# Design Review: An Antibody Fv Against a SirA Family Protein

The target is a SirA family protein from Pasteurellaceae, and the site chosen on it makes two conflicting demands. One part is a greasy helix face of leucine, isoleucine, methionine and alanine, edged by charged residues. Beside it run loops carrying two neighbouring arginines, a tyrosine and a histidine, with polar strand residues further out. A binder therefore has to bury hydrophobic side chains in one place and offer negative charge and hydrogen bonds a short distance away.

The binder is an antibody Fv with a heavy chain (HC) and a light chain (LC). Every structure and every binding outcome described here came from computational prediction; nothing was measured, and whether any of these designs binds is unknown.

Target sequence: MPVLDLRRYHCPIPLLMTKDALEKLAKGHYLEIQFGNTSAVKDFEVLCKEMGYRIISCKKLTALNGQIEYEMKISN

Starting design: VH: QVKLQQSGAEFVKAGASVKLSCKTSGYSFNLQVIHWVKQSPGQGLEWIGEIIPLVNLVNYNQKFKGKATLTVDKSSSTAYMHLNSLTSEDSAVYYCTSSVTPGYSWGQGTTVTVSS VL: DIELTQSPLSLPVSLGDQASISCTSSQSFLQSDGYTDIHWYLQKPGQSPKLLIYTVSNRASGVPDRFSGSGSGTDFTLKISRVEAADLGIYFCSQESYYSVTFGGGTKLEIK

Structure prediction before any mutation:
Amino acid sequence: MPVLDLRRYHCPIPLLMTKDALEKLAKGHYLEIQFGNTSAVKDFEVLCKEMGYRIISCKKLTALNGQIEYEMKISN
Amino acid sequence: QVKLQQSGAEFVKAGASVKLSCKTSGYSFNLQVIHWVKQSPGQGLEWIGEIIPLVNLVNYNQKFKGKATLTVDKSSSTAYMHLNSLTSEDSAVYYCTSSVTPGYSWGQGTTVTVSS
Amino acid sequence: DIELTQSPLSLPVSLGDQASISCTSSQSFLQSDGYTDIHWYLQKPGQSPKLLIYTVSNRASGVPDRFSGSGSGTDFTLKISRVEAADLGIYFCSQESYYSVTFGGGTKLEIK
């Protein structure tokens, strides 16, 4: 599955797109997402907990403008 | 891989309207963001706008507000662009693109030729 | 309101030459207070544009390592270390920001 790039969108769009992708994620597969500083890591953590998905990793990345971006890997 | 198949060439008279289509496959339609881009002969690329199918949200380049209308049909995984009040300046190749990963996947383009 | 200026507009080369293409933004990406990113595309004759480099310097899948991207602030560069016939076409830089996309005017890489 390709990385879902959510960096250029404001809430709630990144969270809604992640929810839709997770609903379609087969068991034993991973979803990788990238999101920017307009999205809160906590919101993705809450979404995953409530839907029963596990966060494998969440890496911080530095954007072109020096702001923090995130790459998160989620397991079903 | 996302694949985008665009409708065929359009030959229309000035003052008329045209509706271009862009059918996607290979990835969930709701997880795509569909962009439309104009390429005039001898000119660069102009972004017309984008539509986010999941929430039916449209963002336009100000230059194209009133000229272009973007819609989607989720059941057929197809995006549409309606161009109204055509003039010779609207003669161009129009691309649809999809942004799922960094960068974009592009359709093959649709040529629109507007005659006086 | 960001404008991207590419130079040169036409770049004649011999096969095997090194080529360098510039993309200059009217506003510095270092001073952006939101999302911003820059990509490079190649449009071969009779084809649609295809992604070459994303996020300044990352090669898209299947792109040879003779292509490299660099830059920061306002100035970004695409380099081809040894031009091959398959590299001929029009190169576009693009900038994307929050709900907006801008393209450079293009650079035609062609045989002398």

Binder residues are numbered sequentially along each chain, not by an antibody scheme. In the starting model, HC Leu31 and Leu54 covered the target's helix around Met17 and Asp20, while HC Val33 and Ile52 lay against target Tyr9. On the other side, LC Asp37 and Glu96 formed salt bridges with target Arg7 and Arg8. LC Phe29 and Val56 sat on target Leu64. This design was the first template.

## Trial 1: LC S32K

The mutation S32K replaced a small polar residue in CDR-L1 of the light chain with a long, positively charged one. Predicted binding was about unchanged, and the template stayed as it was. LC Ser32 had used its backbone to hydrogen-bond target Asn65; in the variant, the backbone of Lys32 bonded target Gln67 instead. One backbone hydrogen bond replaced another, which may be why the side chain mattered so little.

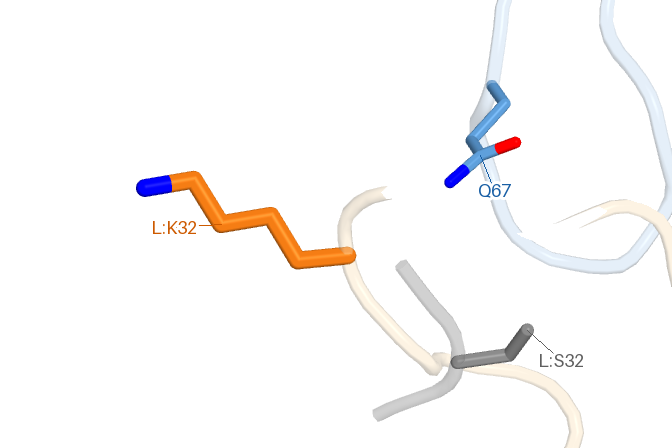
Close-up of LC S32K near target Gln67, with the old side chain in gray, the new one in orange and the target in blue; the old binder is laid onto the new pose. The close-ups each come from a single predicted structure, whose polar contacts are dashed; the text goes by what most predictions agree on, which may be fewer bonds.

## Trial 2: LC D33K

At the next position in CDR-L1, D33K reversed the charge from negative to positive. The variant scored above the template in the predictions and became the new template, so LC Lys33 was carried forward. LC Asp33 had made only slight contact with target Asn65 and Gln67. Lys33 gained a hydrogen bond from its backbone to Gln67. That added bond probably contributed, but the contacts do not show what the lysine's charge did, so the role of the side chain remains open.

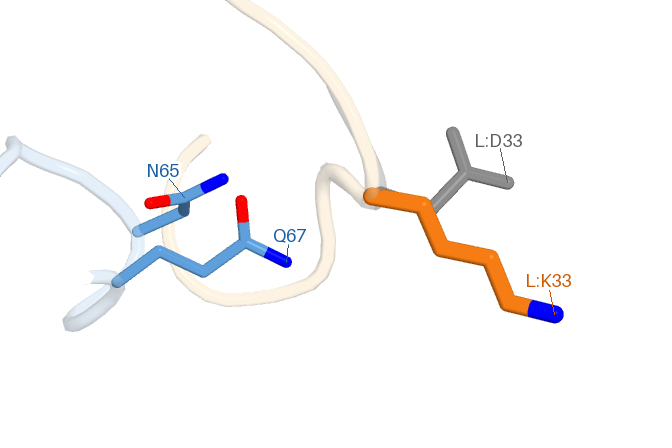
Close-up of LC D33K beside target Asn65 and Gln67.

## Trial 3: LC D37Y

The mutation D37Y put a large, neutral aromatic ring in place of an acid in CDR-L1. The modelled interface deteriorated greatly, and the mutation was dropped. LC Asp37 had held a salt bridge with target Arg7. Tyr37 still reached Arg7, through a hydrogen bond and side-chain packing, but could not supply a negative charge. Losses also appeared on the heavy chain: Leu31 let go of target Met17 and Asp20, and the backbone hydrogen bond between Val100 and target Asp5 disappeared. The likeliest reason is the missing charge opposite an arginine, perhaps worsened by the bulk of the ring.

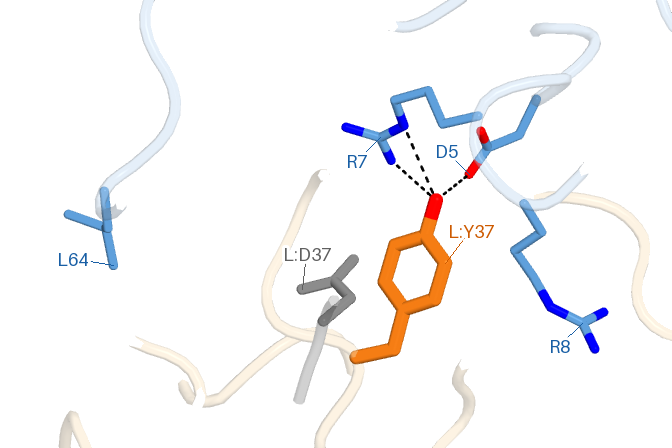
Close-up of LC D37Y with target Asp5, Arg7, Arg8 and Leu64.

## Trial 4: LC V56I

In CDR-L2, V56I lengthened a hydrophobic side chain by one carbon. Predicted affinity neither rose nor fell appreciably, and valine was kept. Both LC Val56 and Ile56 rested against target Leu64. Since the two side chains are alike in character and made the same contact, a near-tie is unsurprising.

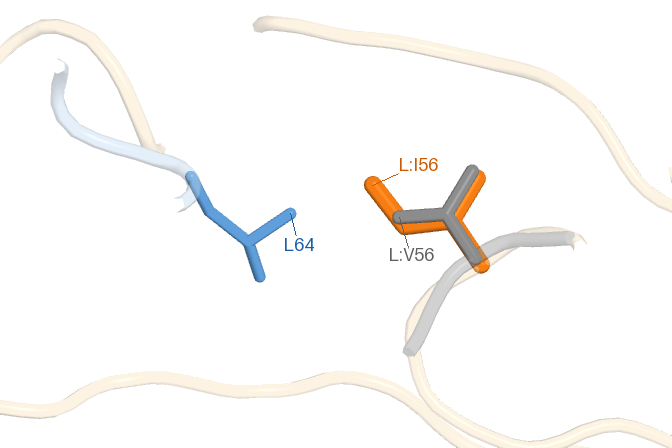
Close-up of LC V56I against target Leu64.

## Trial 5: HC L31K

In CDR-H1, L31K exchanged a greasy side chain for a charged one. It was predicted to diminish binding severely, and the template did not change. HC Leu31 had lain across target Leu4, Met17, Asp20 and Ala21, at the centre of the helix contact. The model could not place Lys31 with confidence, so no replacement contacts can be described. A plausible reading is that a charged amine is poorly suited to a spot where leucine was covering largely hydrophobic surface.

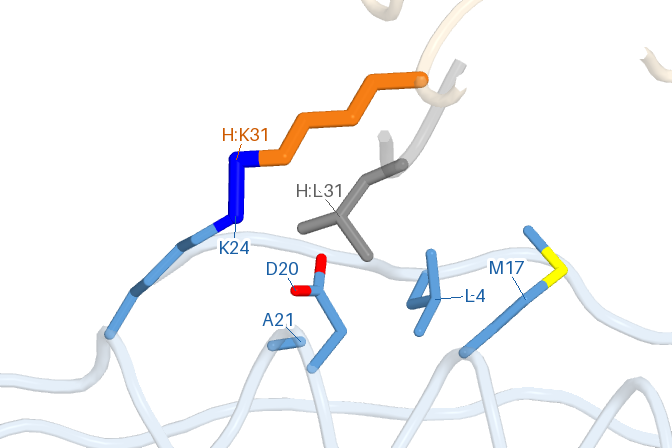
Close-up of HC L31K with target Leu4, Met17, Asp20, Ala21 and Lys24.

## Trial 6: LC Y98F and LC S100M

Two CDR-L3 mutations came together: Y98F, which removed a hydroxyl, and S100M, which swapped a small polar residue for a long hydrophobic one. The pair scored level with the template, which was retained. LC Tyr98 had packed against target Arg8 and His10; Phe98 kept both contacts and added target Tyr9. At position 100, serine and methionine alike made only marginal contact with Arg8. The preserved aromatic ring may account for the small effect, although the pair cannot show what either mutation did alone.

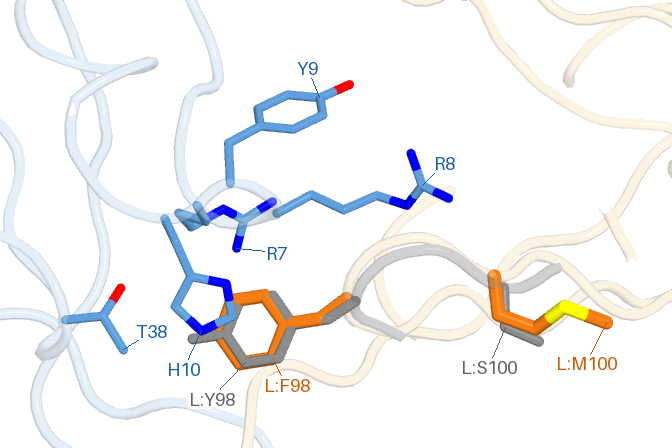
Close-up of LC Y98F and S100M around target Arg7, Arg8, Tyr9, His10 and Thr38.

## Trial 7: LC T55S

T55S trimmed a methyl group from a CDR-L2 side chain while leaving its hydroxyl. Predicted binding stayed about where it was, and threonine remained in the template. LC Thr55 had only grazed target Arg7, and Ser55 did the same. With such a modest change in size and no change in polarity, the similar result fits the contacts.

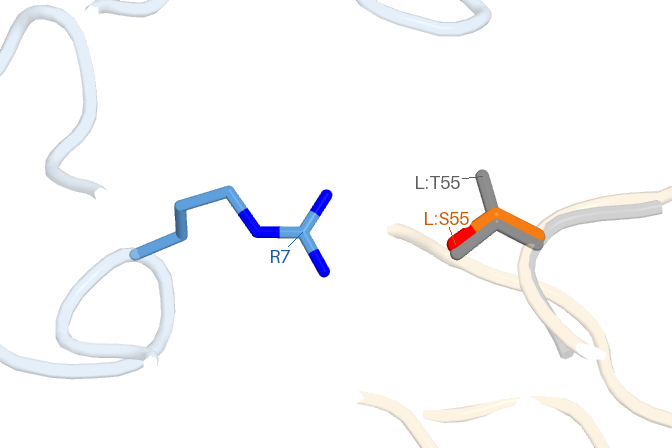
Close-up of LC T55S near target Arg7.

## Trial 8: HC L31K and LC L30H

This variant combined L31K in CDR-H1 of the heavy chain with L30H in CDR-L1 of the light chain. Predicted affinity fell by a large margin, and neither mutation was adopted. HC Leu31 again gave up its contacts with target Leu4, Met17, Asp20 and Ala21 for a lysine the model could not position reliably. LC Leu30 had made slight contact with target Asn65 and Leu64, and His30 was also poorly resolved. L31K had produced a similarly large drop by itself, so it probably accounts for much of this one; any share from L30H cannot be separated.

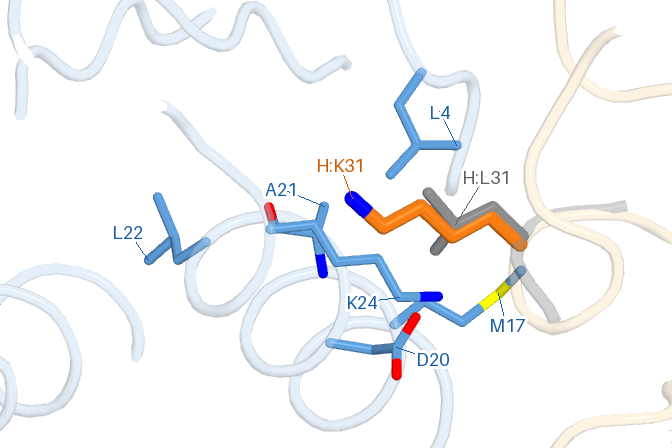
Close-up of HC L31K from the double variant, laid onto the earlier design's pose, with target Leu4, Met17, Asp20, Ala21, Leu22 and Lys24.

## Trial 9: HC T101V and LC Y98D

T101V made a CDR-H3 residue more hydrophobic, while Y98D turned an aromatic residue of CDR-L3 into an acid. Together they left the predicted ranking about the same, and the template stood. HC Thr101 had packed on target Pro2; Val101 made only weak contact with Pro2 and Val3. LC Asp98 lost the packing on target Arg8 but kept His10, now with a hydrogen bond. Two HC contacts with target Asp5 also vanished, the backbone bond from Val100 and the packing of Pro102. The new hydrogen bond may have offset some of these losses, but the contacts do not settle the matter.

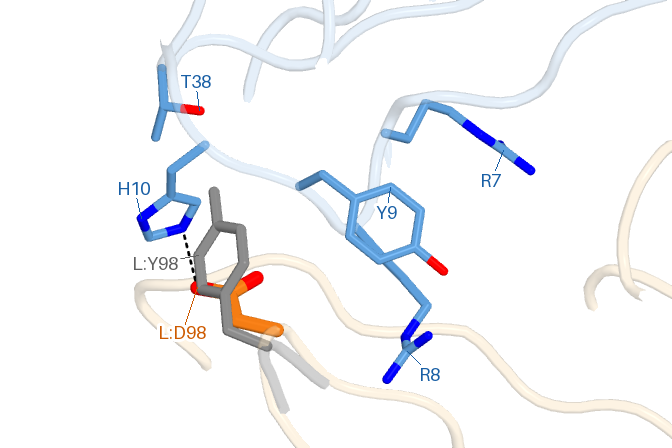
Close-up of LC Y98D with target Arg7, Arg8, Tyr9, His10 and Thr38.

## Trial 10: HC P102K and LC F29L

P102K placed a lysine in CDR-H3 where there had been a rigid proline, and F29L reduced an aromatic side chain in CDR-L1 to a smaller aliphatic one. The modelled interface improved, and both mutations entered the template. HC Pro102 had packed on target Asp5. Lys102 kept that contact, formed a salt bridge with Asp5 and hydrogen-bonded target Gln34, despite lying near the like charge of Arg7. LC Leu29, by contrast, touched target Leu64 less firmly than Phe29 had. The new charge pairing makes P102K the more plausible source of the gain, but the two were not tested apart.

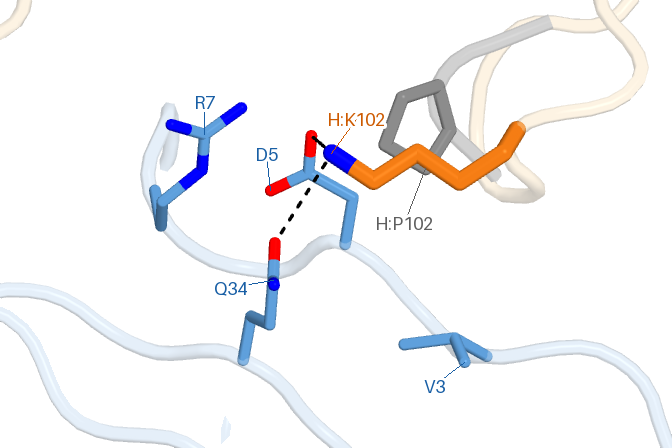
Close-up of HC P102K with target Val3, Asp5, Arg7 and Gln34.

## Trial 11: LC S32I

Position 32 in CDR-L1 changed again, this time from serine to a bulky hydrophobic residue through S32I. The variant drew level with the template without displacing it. The backbone of LC Ile32 kept the hydrogen bond to target Asn65 that Ser32 had made. Nearby, the backbone of LC Gly34 gained a bond to target Gln67, while HC Ser28 lost its packing on target Lys24. As with lysine here, the contact came from the backbone, which would explain the tolerance for a different side chain.

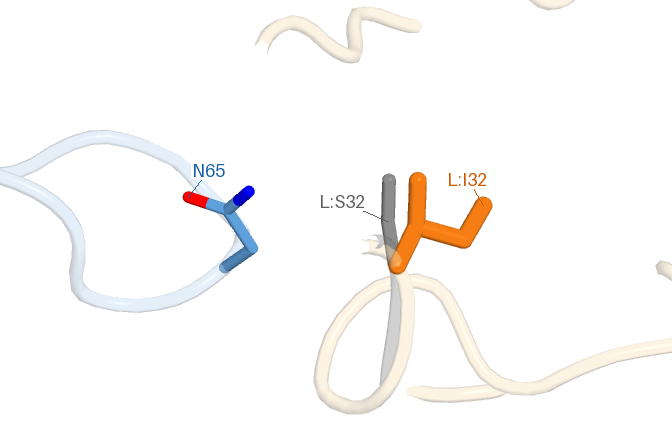
Close-up of LC S32I near target Asn65.

## Trial 12: LC T55V

T55V kept roughly the size and shape of threonine in CDR-L2 but replaced its hydroxyl with a methyl group. Predicted binding was weaker, and threonine stayed. LC Thr55 had made light contact with target Arg7 and Leu64, whereas Val55 held no lasting contact. Around it, LC Ser32 lost its backbone bond to target Asn65, although HC Leu31 regained target Leu4 and LC Tyr98 reached target Thr38. Serine had been tolerated here, so the hydroxyl may matter, but such slight contacts do not fully explain the drop.

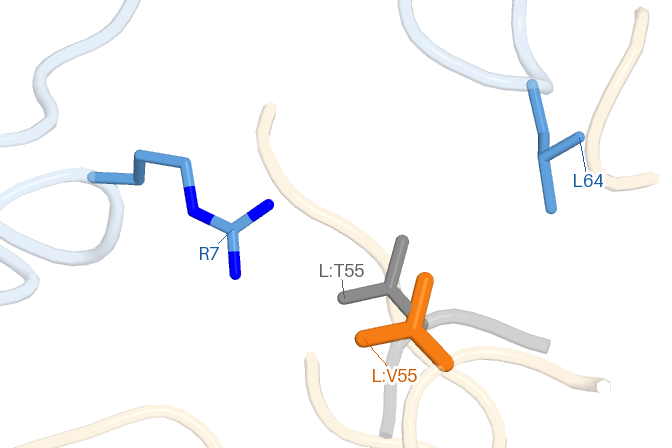
Close-up of LC T55V with target Arg7 and Leu64.

## Trial 13: LC Y98S

Y98S removed the aromatic ring from this CDR-L3 position, leaving a small hydroxyl-bearing side chain. Predicted affinity held about steady, and tyrosine was retained. LC Tyr98 had packed on target Arg8 and His10; the side chain of Ser98 instead hydrogen-bonded the backbone of Arg8. LC Thr55 gained packing on target Leu64, while LC Glu96 lost its packing on Arg8. The new polar contact may have made up for the missing ring.

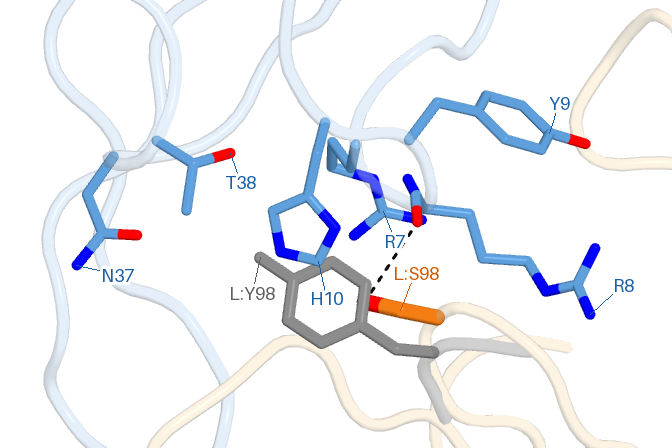
Close-up of LC Y98S with target Arg7, Arg8, Tyr9, His10, Asn37 and Thr38.

## Trial 14: LC L30R

In CDR-L1, L30R replaced a hydrophobic side chain with a long, positively charged one. The two designs were nearly indistinguishable in predicted binding, so leucine remained. Both LC Leu30 and Arg30 made only fleeting contact with target Leu64 and Asn65. HC Ser28 lost its packing on target Lys24, with no visible cost. A side chain this lightly engaged probably has little influence, even when its charge changes.

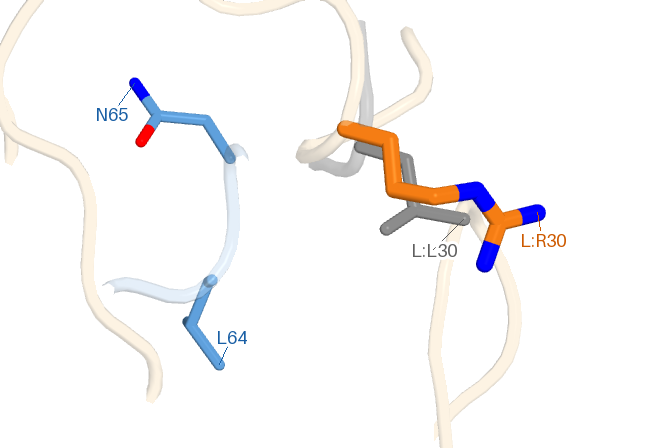
Close-up of LC L30R near target Leu64 and Asn65.

## Trial 15: HC V55Y

V55Y introduced a much larger aromatic side chain in CDR-H2 of the heavy chain. The variant scored below the template and was not kept. HC Val55 had packed on target Ile13. Tyr55 held that contact, added packing on target Leu16 and hydrogen-bonded the Leu16 backbone. Elsewhere, LC Tyr99 lost its hydrogen bond to target His10. The added bulk may have disturbed the fit, but the local contacts alone would not have foretold a decline.

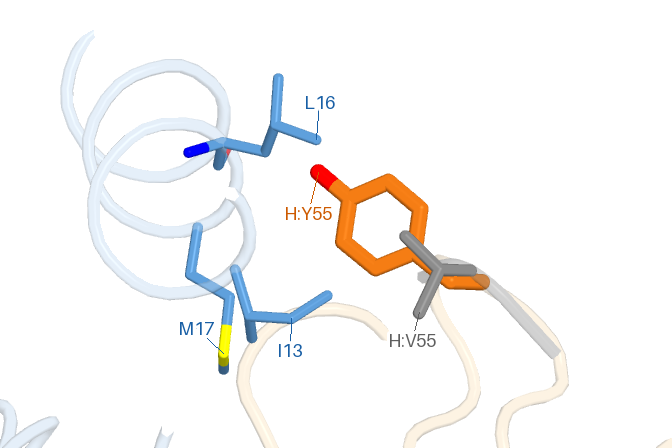
Close-up of HC V55Y with target Ile13, Leu16 and Met17.

## Trial 16: HC V33T

V33T exchanged a hydrophobic CDR-H1 side chain for one of similar size bearing a hydroxyl. It was predicted to boost binding, and HC Thr33 joined the template. HC Val33 had packed on target Tyr9; Thr33 formed a hydrogen bond with it. HC Leu31 regained target Leu4, and LC Leu29 and Thr55 both settled on target Leu64. Against that, HC Glu50 lost its salt bridge with target Arg8, and HC Ser28 its packing on Lys24. The improvement plausibly reflects a polar partner for the tyrosine at little cost in size.

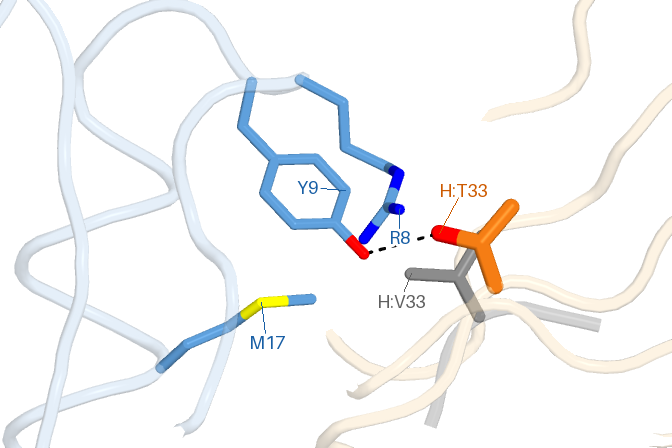
Close-up of HC V33T with target Arg8, Tyr9 and Met17.

## Trial 17: LC Y35H and LC Y99S

Y35H in CDR-L1 and Y99S in CDR-L3 both replaced light-chain tyrosines with smaller residues. Predicted binding weakened, and both tyrosines stayed. LC His35 still packed on target Arg7 and Arg8 and gained a hydrogen bond to target Glu69. LC Ser99 lost the side-chain hydrogen bond that Tyr99 had made to the His10 backbone, retaining only faint contact with Arg8. On the heavy chain, Glu50 recovered its salt bridge with Arg8, but Lys102 lost its bond to target Gln34. The lost Tyr99 bond is a reasonable suspect, though the pair leaves the blame undivided.

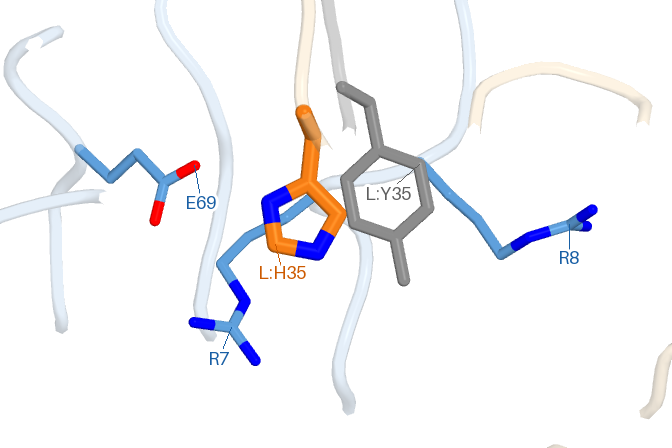
Close-up of LC Y35H with target Arg7, Arg8 and Glu69.

## Trial 18: LC V56L

V56L offered another slightly larger hydrophobic side chain in CDR-L2. Predicted binding came out about equal, and valine was kept. LC Leu56 packed on target Leu64 just as Val56 had. LC Thr36 gained packing on target Asn65, while HC Leu31 lost target Leu4. As with isoleucine, the preserved hydrophobic contact probably explains the small difference.

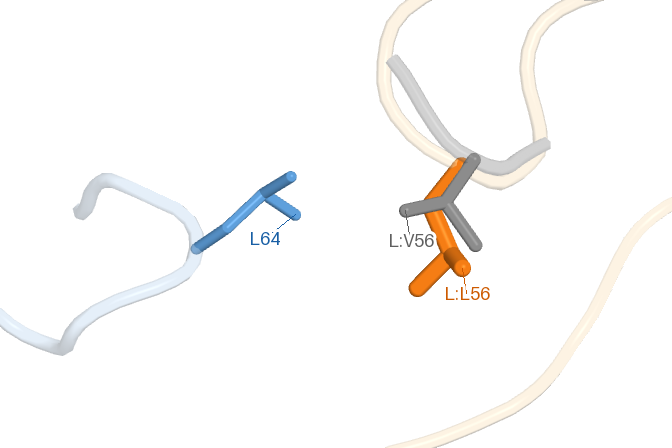
Close-up of LC V56L against target Leu64.

## The resulting design

The best design overall was the template set in Trial 16, which combined LC D33K, HC P102K, LC F29L and HC V33T. Its predicted binding was far stronger than that of the starting design, while confidence in its modelled interface was moderate.

Final design: VH: QVKLQQSGAEFVKAGASVKLSCKTSGYSFNLQTIHWVKQSPGQGLEWIGEIIPLVNLVNYNQKFKGKATLTVDKSSSTAYMHLNSLTSEDSAVYYCTSSVTKGYSWGQGTTVTVSS VL: DIELTQSPLSLPVSLGDQASISCTSSQSLLQSKGYTDIHWYLQKPGQSPKLLIYTVSNRASGVPDRFSGSGSGTDFTLKISRVEAADLGIYFCSQESYYSVTFGGGTKLEIK

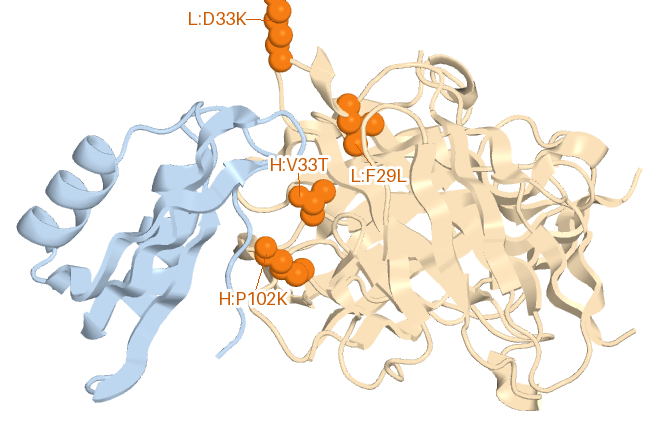
The whole final complex, with the target in pale blue, the binder in pale orange and the side chains that differ from the start as orange spheres.

## What this target wants from a binder

The predictions favor a hydrophobic residue at HC 31, where leucine covers the helix around target Met17 and Ala21; lysine there came with a large predicted loss both times. HC Val55 also suits the helix edge at target Ile13, and tyrosine was predicted to be worse despite its extra contacts. At HC 33, beside target Tyr9, a small side chain with a hydroxyl was favored over a purely hydrophobic one.

Near target Arg7, an acid at LC 37 appears important, and a neutral aromatic is best avoided. LC Glu96 makes a similar charge pairing with Arg8, though it was never varied. A lysine at HC 102 can meet target Asp5 and Gln34, but its benefit was seen only alongside LC F29L. LC Tyr35 and Tyr99 are worth keeping together, since their separate contributions are unknown.

Along the edge, lysine at LC 33 was favored over aspartate, for reasons only partly visible. LC 55 accepted threonine or serine but not valine, and LC 56 accepted several aliphatic side chains against target Leu64. LC 32 tolerated very different side chains, as did LC 98, although two of its three replacements were tested in pairs. LC 30 accepted arginine, while histidine there was never tested alone. These tolerant positions offer room for change; the helix contact at HC 31 and the charge at LC 37 offer much less.